# Substitutions in a nanobody against a Prevotellaceae methyltransferase

The starting design is a 116-residue nanobody (VHH) that sits across helices and loops of a methylated-DNA--[protein]-cysteine S-methyltransferase from Prevotellaceae. All structures and binding effects here are computed, not measured, and may be mistaken.

Target: MKSAAQIFTQPYHSPCGEMVLGDYAGKLCLCDWANGKHRRRNDQRIQHFFNARYVCGSTPLLQATAKELDAWFAGALVQFNLPLAMAGTPFQQRVWNALLATPYGQTTSYTDVARAAGCSNGVRAVAQAIGANSICIIVPCHRVIGLDGTLTGFAAGVSTKRFLLRIEGVDV

Starting nanobody: QLQLVESGGGLVQAGGSMRLSCAASGTISNYSMGWHRQAPGKQRELVAKISSLGIVYDDSVKGRFTISRDNTKNTVYLQMNSLKVEDTAVYYCAALDFGQDYELYWGQGTQVTVSS

Folding the sequences together gives this model.
Amino acid sequence: MKSAAQIFTQPYHSPCGEMVLGDYAGKLCLCDWANGKHRRRNDQRIQHFFNARYVCGSTPLLQATAKELDAWFAGALVQFNLPLAMAGTPFQQRVWNALLATPYGQTTSYTDVARAAGCSNGVRAVAQAIGANSICIIVPCHRVIGLDGTLTGFAAGVSTKRFLLRIEGVDV
Amino acid sequence: QLQLVESGGGLVQAGGSMRLSCAASGTISNYSMGWHRQAPGKQRELVAKISSLGIVYDDSVKGRFTISRDNTKNTVYLQMNSLKVEDTAVYYCAALDFGQDYELYWGQGTQVTVSS
């Protein structure tokens, strides 16, 4: 009787690249780069986690998300007010919650995120969890940089990471 | 290559007021203009931003600080009222160019010191 749940998806045309937004049960579960390094793996994880399938369609949540992203890209929003559904292991969710605590316009290190997530000895595992973030910008993985100020890696490329940081007034 | 020059900083007693100015070398109407501050030992942080789409403030300054711009004078202002000791910092003017790779320009900064 019970059919698989649906994740409504719609495109978002950002100034620095094409993105896809996803709505699971009224919560944002996807805001990812359309051609990002981990996009296919992220899609598989999200659909498996919620036992749900992507279906193209707009929703009030996705419309609100696009509006807040527009404001953020325009420098007119510093804090998102959107409900999130994070498709990940308990460890991944601890890492992503630690990212959410990083203030707008500031940066943090992989070591500091590891400490905040309760995994001070697992910086490599923390870096992998950061790279698996599929709610980009809103869960601010772009704010994590090397201790020496290097941008290191980013799923959509280093130039995109620099772009996002400059919107927030970070001098990179 | 926009150049930004801050002025108006100095020493002020807690509870006092101060106005910072940022003079730009060129037209600022198409930029997101902002004020950031950096206290000793801390990262530079956003204070306020102004663009054609709106104004945002950091929560720590809401209701006390007001950002404004005069596009005819290519100048941005920060009015700071009810100043607190924790507002002590070097204040920087910033300009973000929306048209290209989001080039970010900074002034040299002006010191604001709030004594109790």
């Amino acid at each position: 009787m019970k059919s698989a749940a649906q994740i409504f998806t719609q495109p978002y045309h950002s100034p620095c690249g094409e993105m896809v937004l996803g709505d699971y049960a009224g919560k944002l579960c996807l805001c990812d780069w359309a051609n990002g390094k981990h996009r296919r793996r992220n899609d598989q994880r999200i659909q498996h986690f919620f036992n749900a399938r992507y279906v193209c369609g707009s929703t009030p949540l996705l419309q609100a998300t696009a509006k807040e992203l527009d404001a953020w890209f325009a420098g007119a929003l510093v804090q998102f007010n959107l409900p999130l559904a994070m498709a990940g292991t308990p460890f991944q969710q601890r890492v992503w919650n630690a990212l959410l605590a990083t203030p707008y316009g500031q940066t943090t290190s992989y070591t500091d995120v590891a400490r905040a997530a309760g995994c001070s000895n697992g910086v490599r595992a923390v870096a992998q969890a950061i790279g698996a973030n599929s709610i980009c910008i809103i869960v601010p993985c772009h704010r994590v940089i090397g201790l020496d100020g290097t941008l290191t890696g980013f799923a959509a490329g280093v130039s995109t990471k620099r772009f996002l940081l400059r919107i927030e007034g970070v001098d990179v | 290559q926009l150049q930004l020059v801050e002025s108006g900083g100095g020493l002020v007693q807690a509870g006092g007021s101060m106005r910072l100015s940022c003079a730009a070398s060129g037209t600022i109407s198409n930029y997101s203009m902002g004020w950031h501050r950096q206290a000793p030992g801390k990262q530079r942080e956003l204070v306020a931003k102004i663009s054609s789409l709106g104004i945002v403030y950091d929560d720590s300054v809401k209701g006390r600080f007001t950002i404004s711009r005069d596009n005819t004078k290519n100048t941005v202002y920060l009015q700071m009222n009810s100043l607190k000791v924790e507002d002590t910092a070097v204040y920087y003017c910033a300009a973000l160019d929306f048209g290209q790779d989001y080039e970010l320009y900074w002034g040299q900064g002006t010191q604001v010191t709030v004594s109790s």

Numbering runs sequentially along each chain. In the binder's CDR2, K49 hydrogen-bonds to target Y104 and the I167 backbone, while S51, L53 and V56 lie along target A74, A76 and V78. In CDR3, F98 meets target A74, L96 touches target I167, Y102 covers target F163 and I167, and E103 forms a salt bridge with target R166. The framework also participates, with Q43 hydrogen-bonding to target T107 and L46 resting on target Y104.

## L96M and Y102V

Together, L96M and Y102V in CDR3 are predicted to make the nanobody bind far more weakly. The original leucine and tyrosine share a hydrophobic patch around target I167. Losing the ring while reshaping its partner may disrupt that packing, but the variant cannot be placed reliably, and neither substitution can be blamed alone.

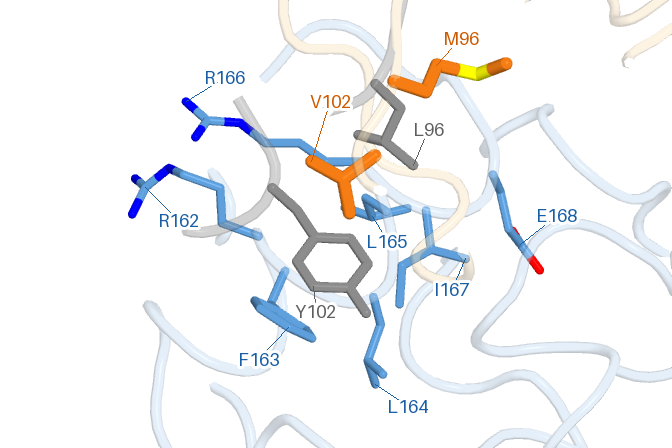
L96M and Y102V are overlaid on the earlier pose near target F163, R166 and I167, with old side chains gray, new ones orange and target residues blue. Dashes in these pictures mark polar contacts in a single prediction; the text follows the consensus of the predictions, so the two can differ.

## F98L

With F98L in CDR3, the design is predicted to bind far more tightly than the start. Both side chains rest against target A74, so the contact alone does not explain the gain, though the smaller leucine may fit more comfortably. This variant becomes the current lead.

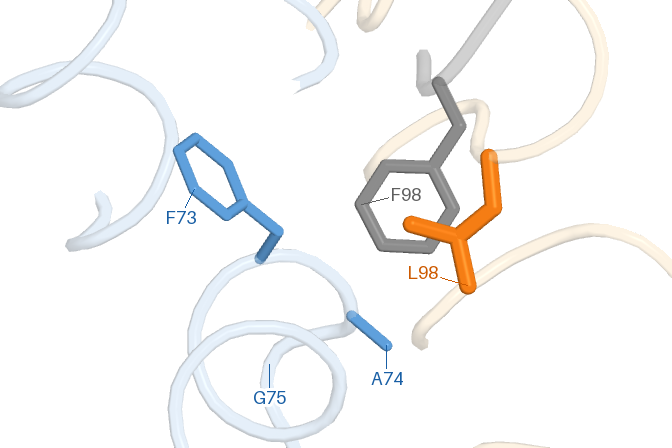
F98L is shown beside target F73, A74 and G75.

## L53D

The CDR2 variant L53D is predicted to bind much more weakly than the current lead. Leucine touches target A74, whereas the aspartate variant has no dependable placement. An alanine methyl group offers nothing to a carboxylate, so shedding water there is probably costly.

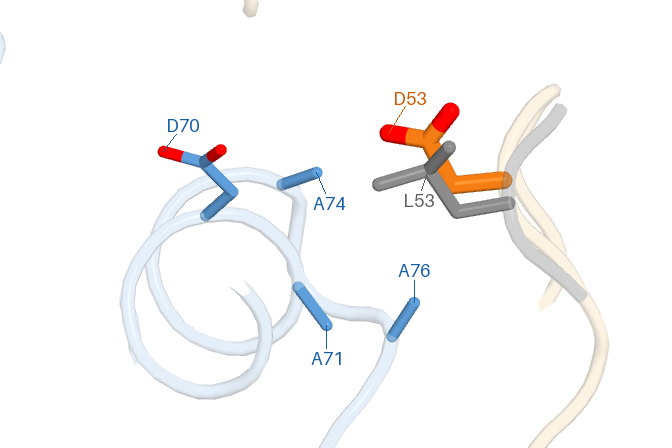
L53D appears with target D70, A71, A74 and A76.

## Y102K and L104H

Combining Y102K and L104H in CDR3 gives a variant predicted to bind far more weakly. In the current lead, Y102 contacts target P15, F163 and I167; lysine keeps the first two but loses I167. Histidine retains leucine's contact with target G169 and trades packing against target R166 for a hydrogen bond to its backbone. Reduced hydrophobic cover is a plausible cause, to which either substitution could contribute.

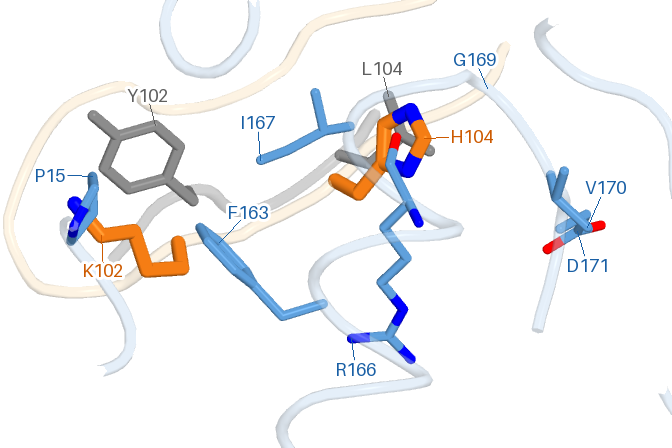
Y102K and L104H are drawn among target P15, F163, R166, I167 and G169.

## V56I and D101E

The variant carrying V56I in CDR2 and D101E in CDR3 is predicted to bind more weakly. Isoleucine keeps valine's contacts with target A76 and V78 and adds L77, while binder position 101 only grazes target R166 with either acid. These contacts reveal no clear cause: touching more of the target need not improve a design.

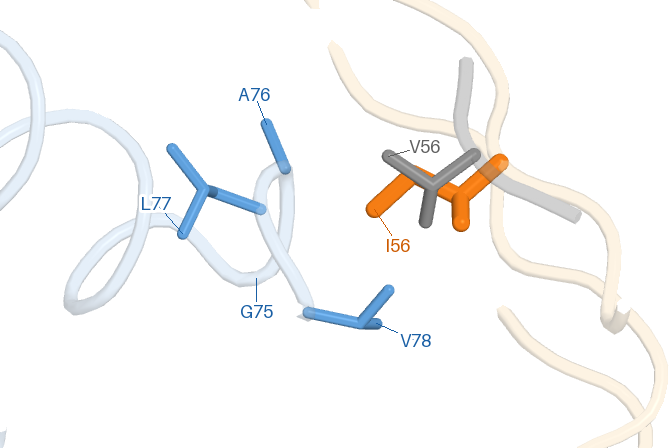
V56I is shown along target G75, A76, L77 and V78.

## L53Y and L96D

With L53Y in CDR2 and L96D in CDR3, the nanobody is predicted to bind much more weakly. The two leucines contact target A74 and I167, respectively, but the variant sits differently. Its Y53 lies against target R41, Q44 and R45, hydrogen-bonding to Q44, and its D96 forms a salt bridge with target R53. Charge beside target I167 may disfavor the original arrangement, although the tyrosine could also matter.

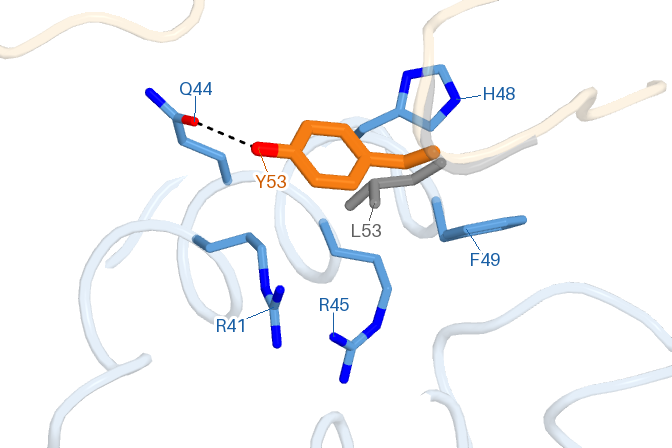
L53Y appears near target R41, Q44 and R45, with the old binder overlaid on the variant's pose.

## V56A and Y102F

Trimming two side chains through V56A and Y102F yields a design predicted to bind more weakly. Alanine still reaches target V78 but loses A76, while phenylalanine preserves tyrosine's contacts with target P15, F163 and I167. Binder L104 also loses target R166. The lost packing may explain the decline, though a role for the tyrosine hydroxyl cannot be excluded.

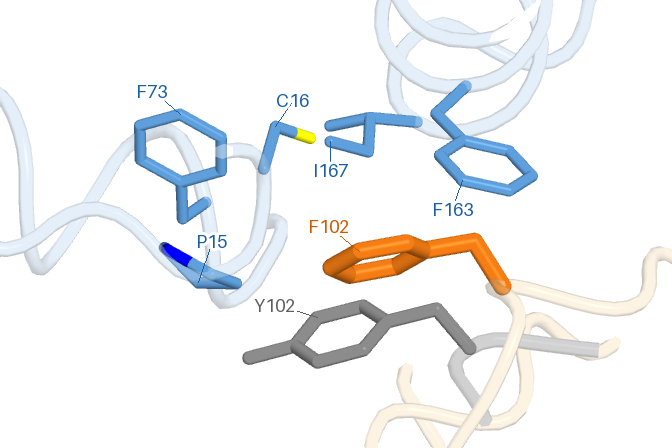
Y102F is drawn with target P15, C16, F163 and I167.

## Y102G

On its own, Y102G is predicted to make the design bind far more weakly. Where tyrosine spans target P15, F163 and I167, glycine merely brushes target F163 and R166. Removing the side chain probably uncovers the patch, and glycine's flexibility may also loosen CDR3.

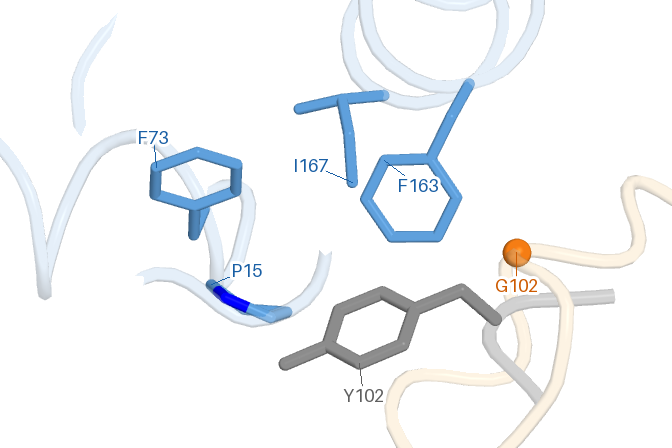
Y102G is shown near target P15, F73, F163 and I167.

## S51I and Y102M

Pairing S51I in CDR2 with Y102M produces a variant predicted to bind much more weakly. In the current lead, S51 only skims target A74 and A76, while Y102 occupies the patch around target F163. No reliable pose emerges for the variant, so crowding by isoleucine and loss of the ring both remain conjectures.

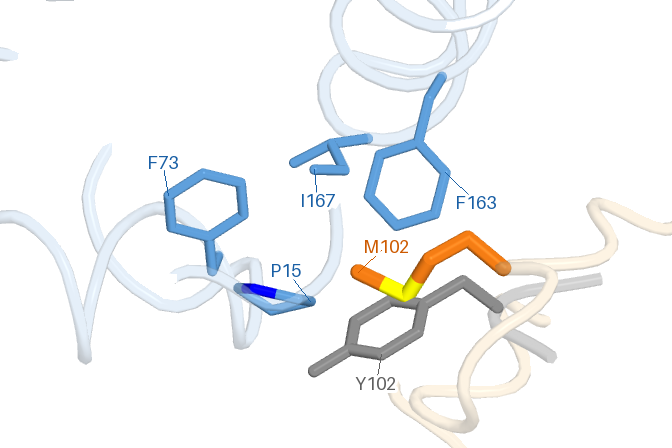
Y102M appears beside target P15, F73, F163 and I167.

## D101E and Y102A

The CDR3 variant with D101E and Y102A is predicted to bind about as tightly as the current lead. Alanine gives up target P15 and I167 but contacts F163 and R166. Binder position 101, previously only just touching target R166, now hydrogen-bonds to it through the binder backbone. Binder L98 shifts from target A74 to I167, and framework H36 and W106 gain target G169 and D171, respectively. This rearrangement may compensate for the missing ring. The pair is not carried forward.

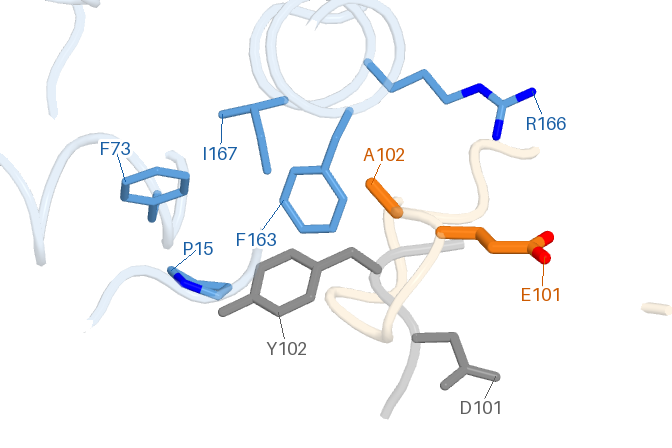
D101E and Y102A are shown with target P15, F163, R166 and I167.

## L98N

After L98N, the nanobody is predicted to bind more weakly. Leucine's packing against target A74 gives way to glancing contact with target F73 and A74. A polar amide seems less suited to this nonpolar spot, even though binder H36 and W106 gain contacts elsewhere.

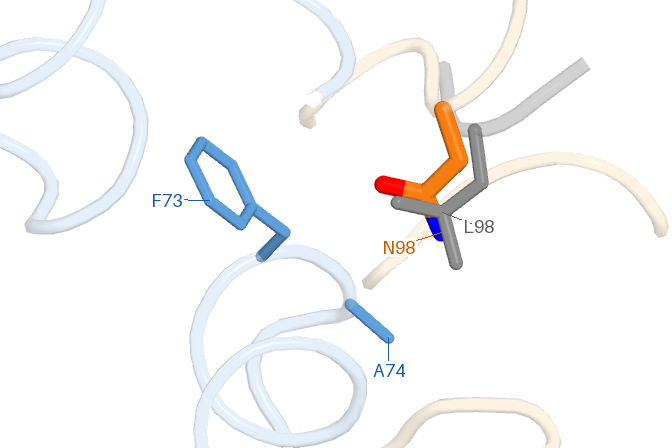
L98N is drawn next to target F73 and A74.

## V56L

The V56L variant is predicted to bind more weakly than the current lead. Valine bridges target A76 and V78, whereas leucine meets target A76 and L77. Both are hydrophobic, so shape is the likelier issue: the shorter valine appears to match this loop better.

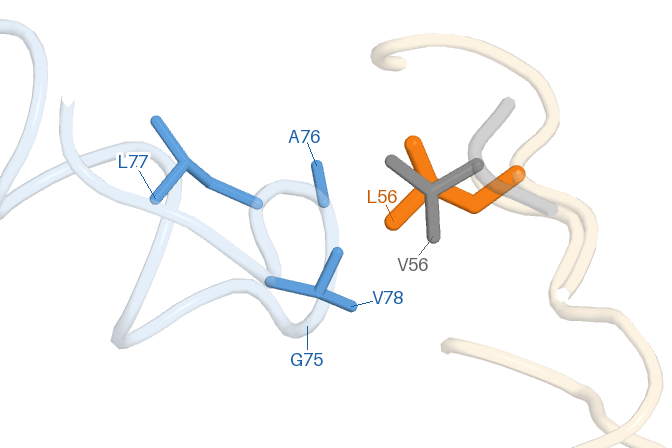
V56L appears alongside target G75, A76, L77 and V78.

## Y102V

Introduced alone, Y102V leaves the design predicted to bind more weakly. Valine keeps target F163 and gains both packing and a backbone hydrogen bond with target R166, but loses P15 and I167. Binder L104 and W106 also lose target R166 and G169, respectively. The new interactions apparently fall short of replacing the old.

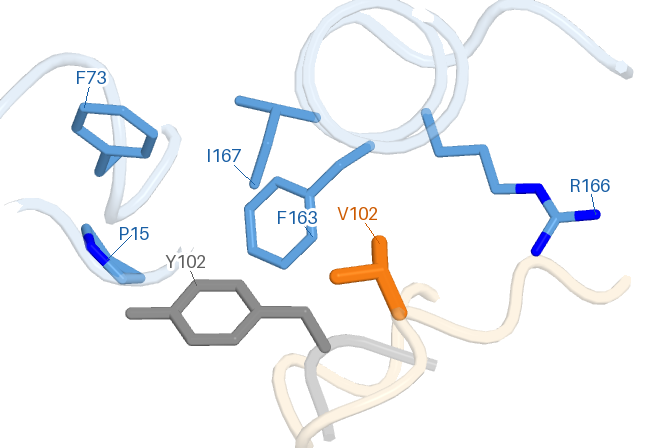
Y102V is shown among target P15, F163, R166 and I167.

## S32V

With S32V in CDR1, the design is predicted to bind more tightly. Serine hydrogen-bonds to the backbone of target A74; valine instead rests against target G75, which binder K49 relinquishes. Binder L104 also exchanges target R166 for D171. An interfacial hydrogen bond must repay the loss of bonds to water, so nonpolar packing may be the better trade here. This variant, retaining F98L, becomes the current lead.

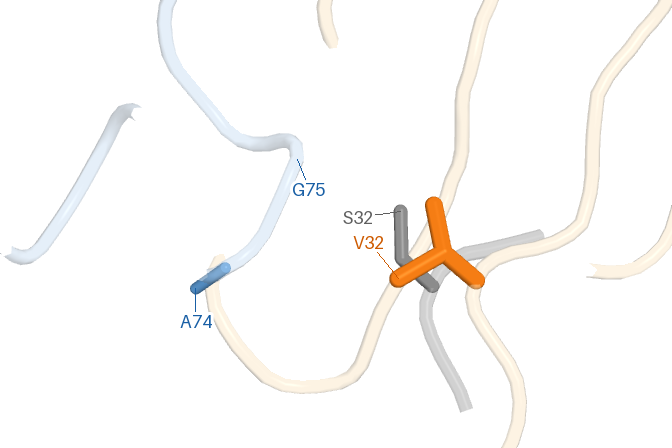
S32V is drawn beside target A74 and G75.

## N30K and G99D

Adding N30K in CDR1 and G99D in CDR3 gives a variant predicted to bind more tightly. Neither position touches the target consistently, before or after, although binder L104 regains target R166. Direct contacts at these positions do not explain the gain, which may reflect loop shape or longer-range electrostatics. Both substitutions join the current lead, their separate contributions unknown.

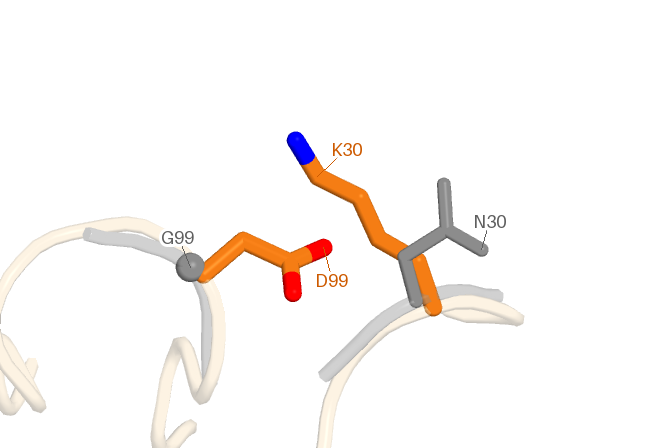
N30K and G99D are shown with no target residue near enough to draw.

## V56D

The V56D variant is predicted to bind far more weakly than the current lead. Valine nestles against target A76 and V78, while the aspartate variant cannot be positioned with confidence. The two side chains are similar in size, suggesting that charge against a nonpolar surface is the problem.

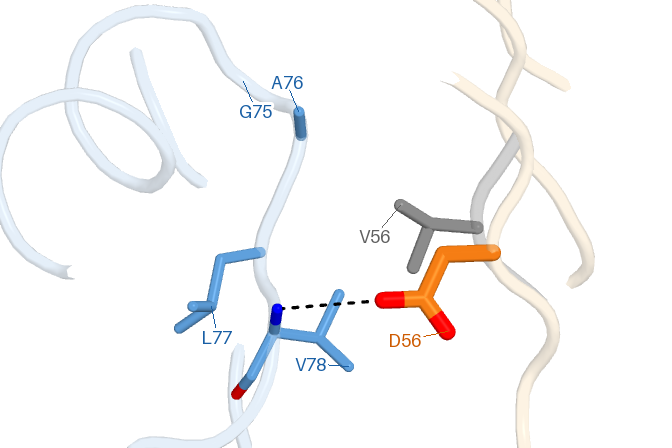
V56D appears near target G75, A76, L77 and V78.

## The design with N30K, S32V, F98L and G99D

The best design overall carries these four substitutions. It is predicted to bind far more tightly than the start, with a confidently modelled interface.

Final nanobody: QLQLVESGGGLVQAGGSMRLSCAASGTISKYVMGWHRQAPGKQRELVAKISSLGIVYDDSVKGRFTISRDNTKNTVYLQMNSLKVEDTAVYYCAALDLDQDYELYWGQGTQVTVSS

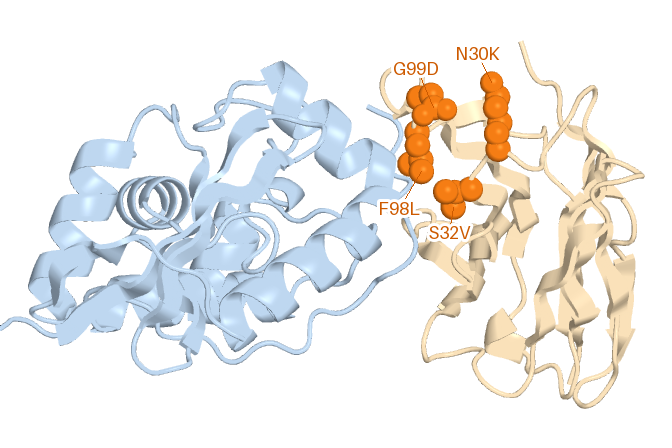
The whole complex shows the target in pale blue and the binder in pale orange, with N30K, S32V, F98L and G99D as orange spheres.

## What this target wants from a binder

The predictions favor well-fitted nonpolar side chains along target residues A74 to V78: leucine at binder positions 53 and 98, and valine at 32 and 56. Shape matters alongside chemistry, since leucine outperforms phenylalanine at 98 but trails valine at 56.

Around target F163, R166 and I167, they favor binder L96, Y102 and L104. The tyrosine is replaced without predicted loss only by alanine accompanied by D101E. Hydrogen bonds from binder Q43 and K49 and packing by L46 persist in the final model, though these positions are untested. Binder K30 and D99 are favored as a pair despite lacking steady contacts.

The clearest things to avoid are aspartate at binder positions 53 and 56, glycine at 102 and, less severely, asparagine at 98 or valine at 102. Charge at 96 or 102 also looks unfavorable, though that evidence comes only from paired substitutions.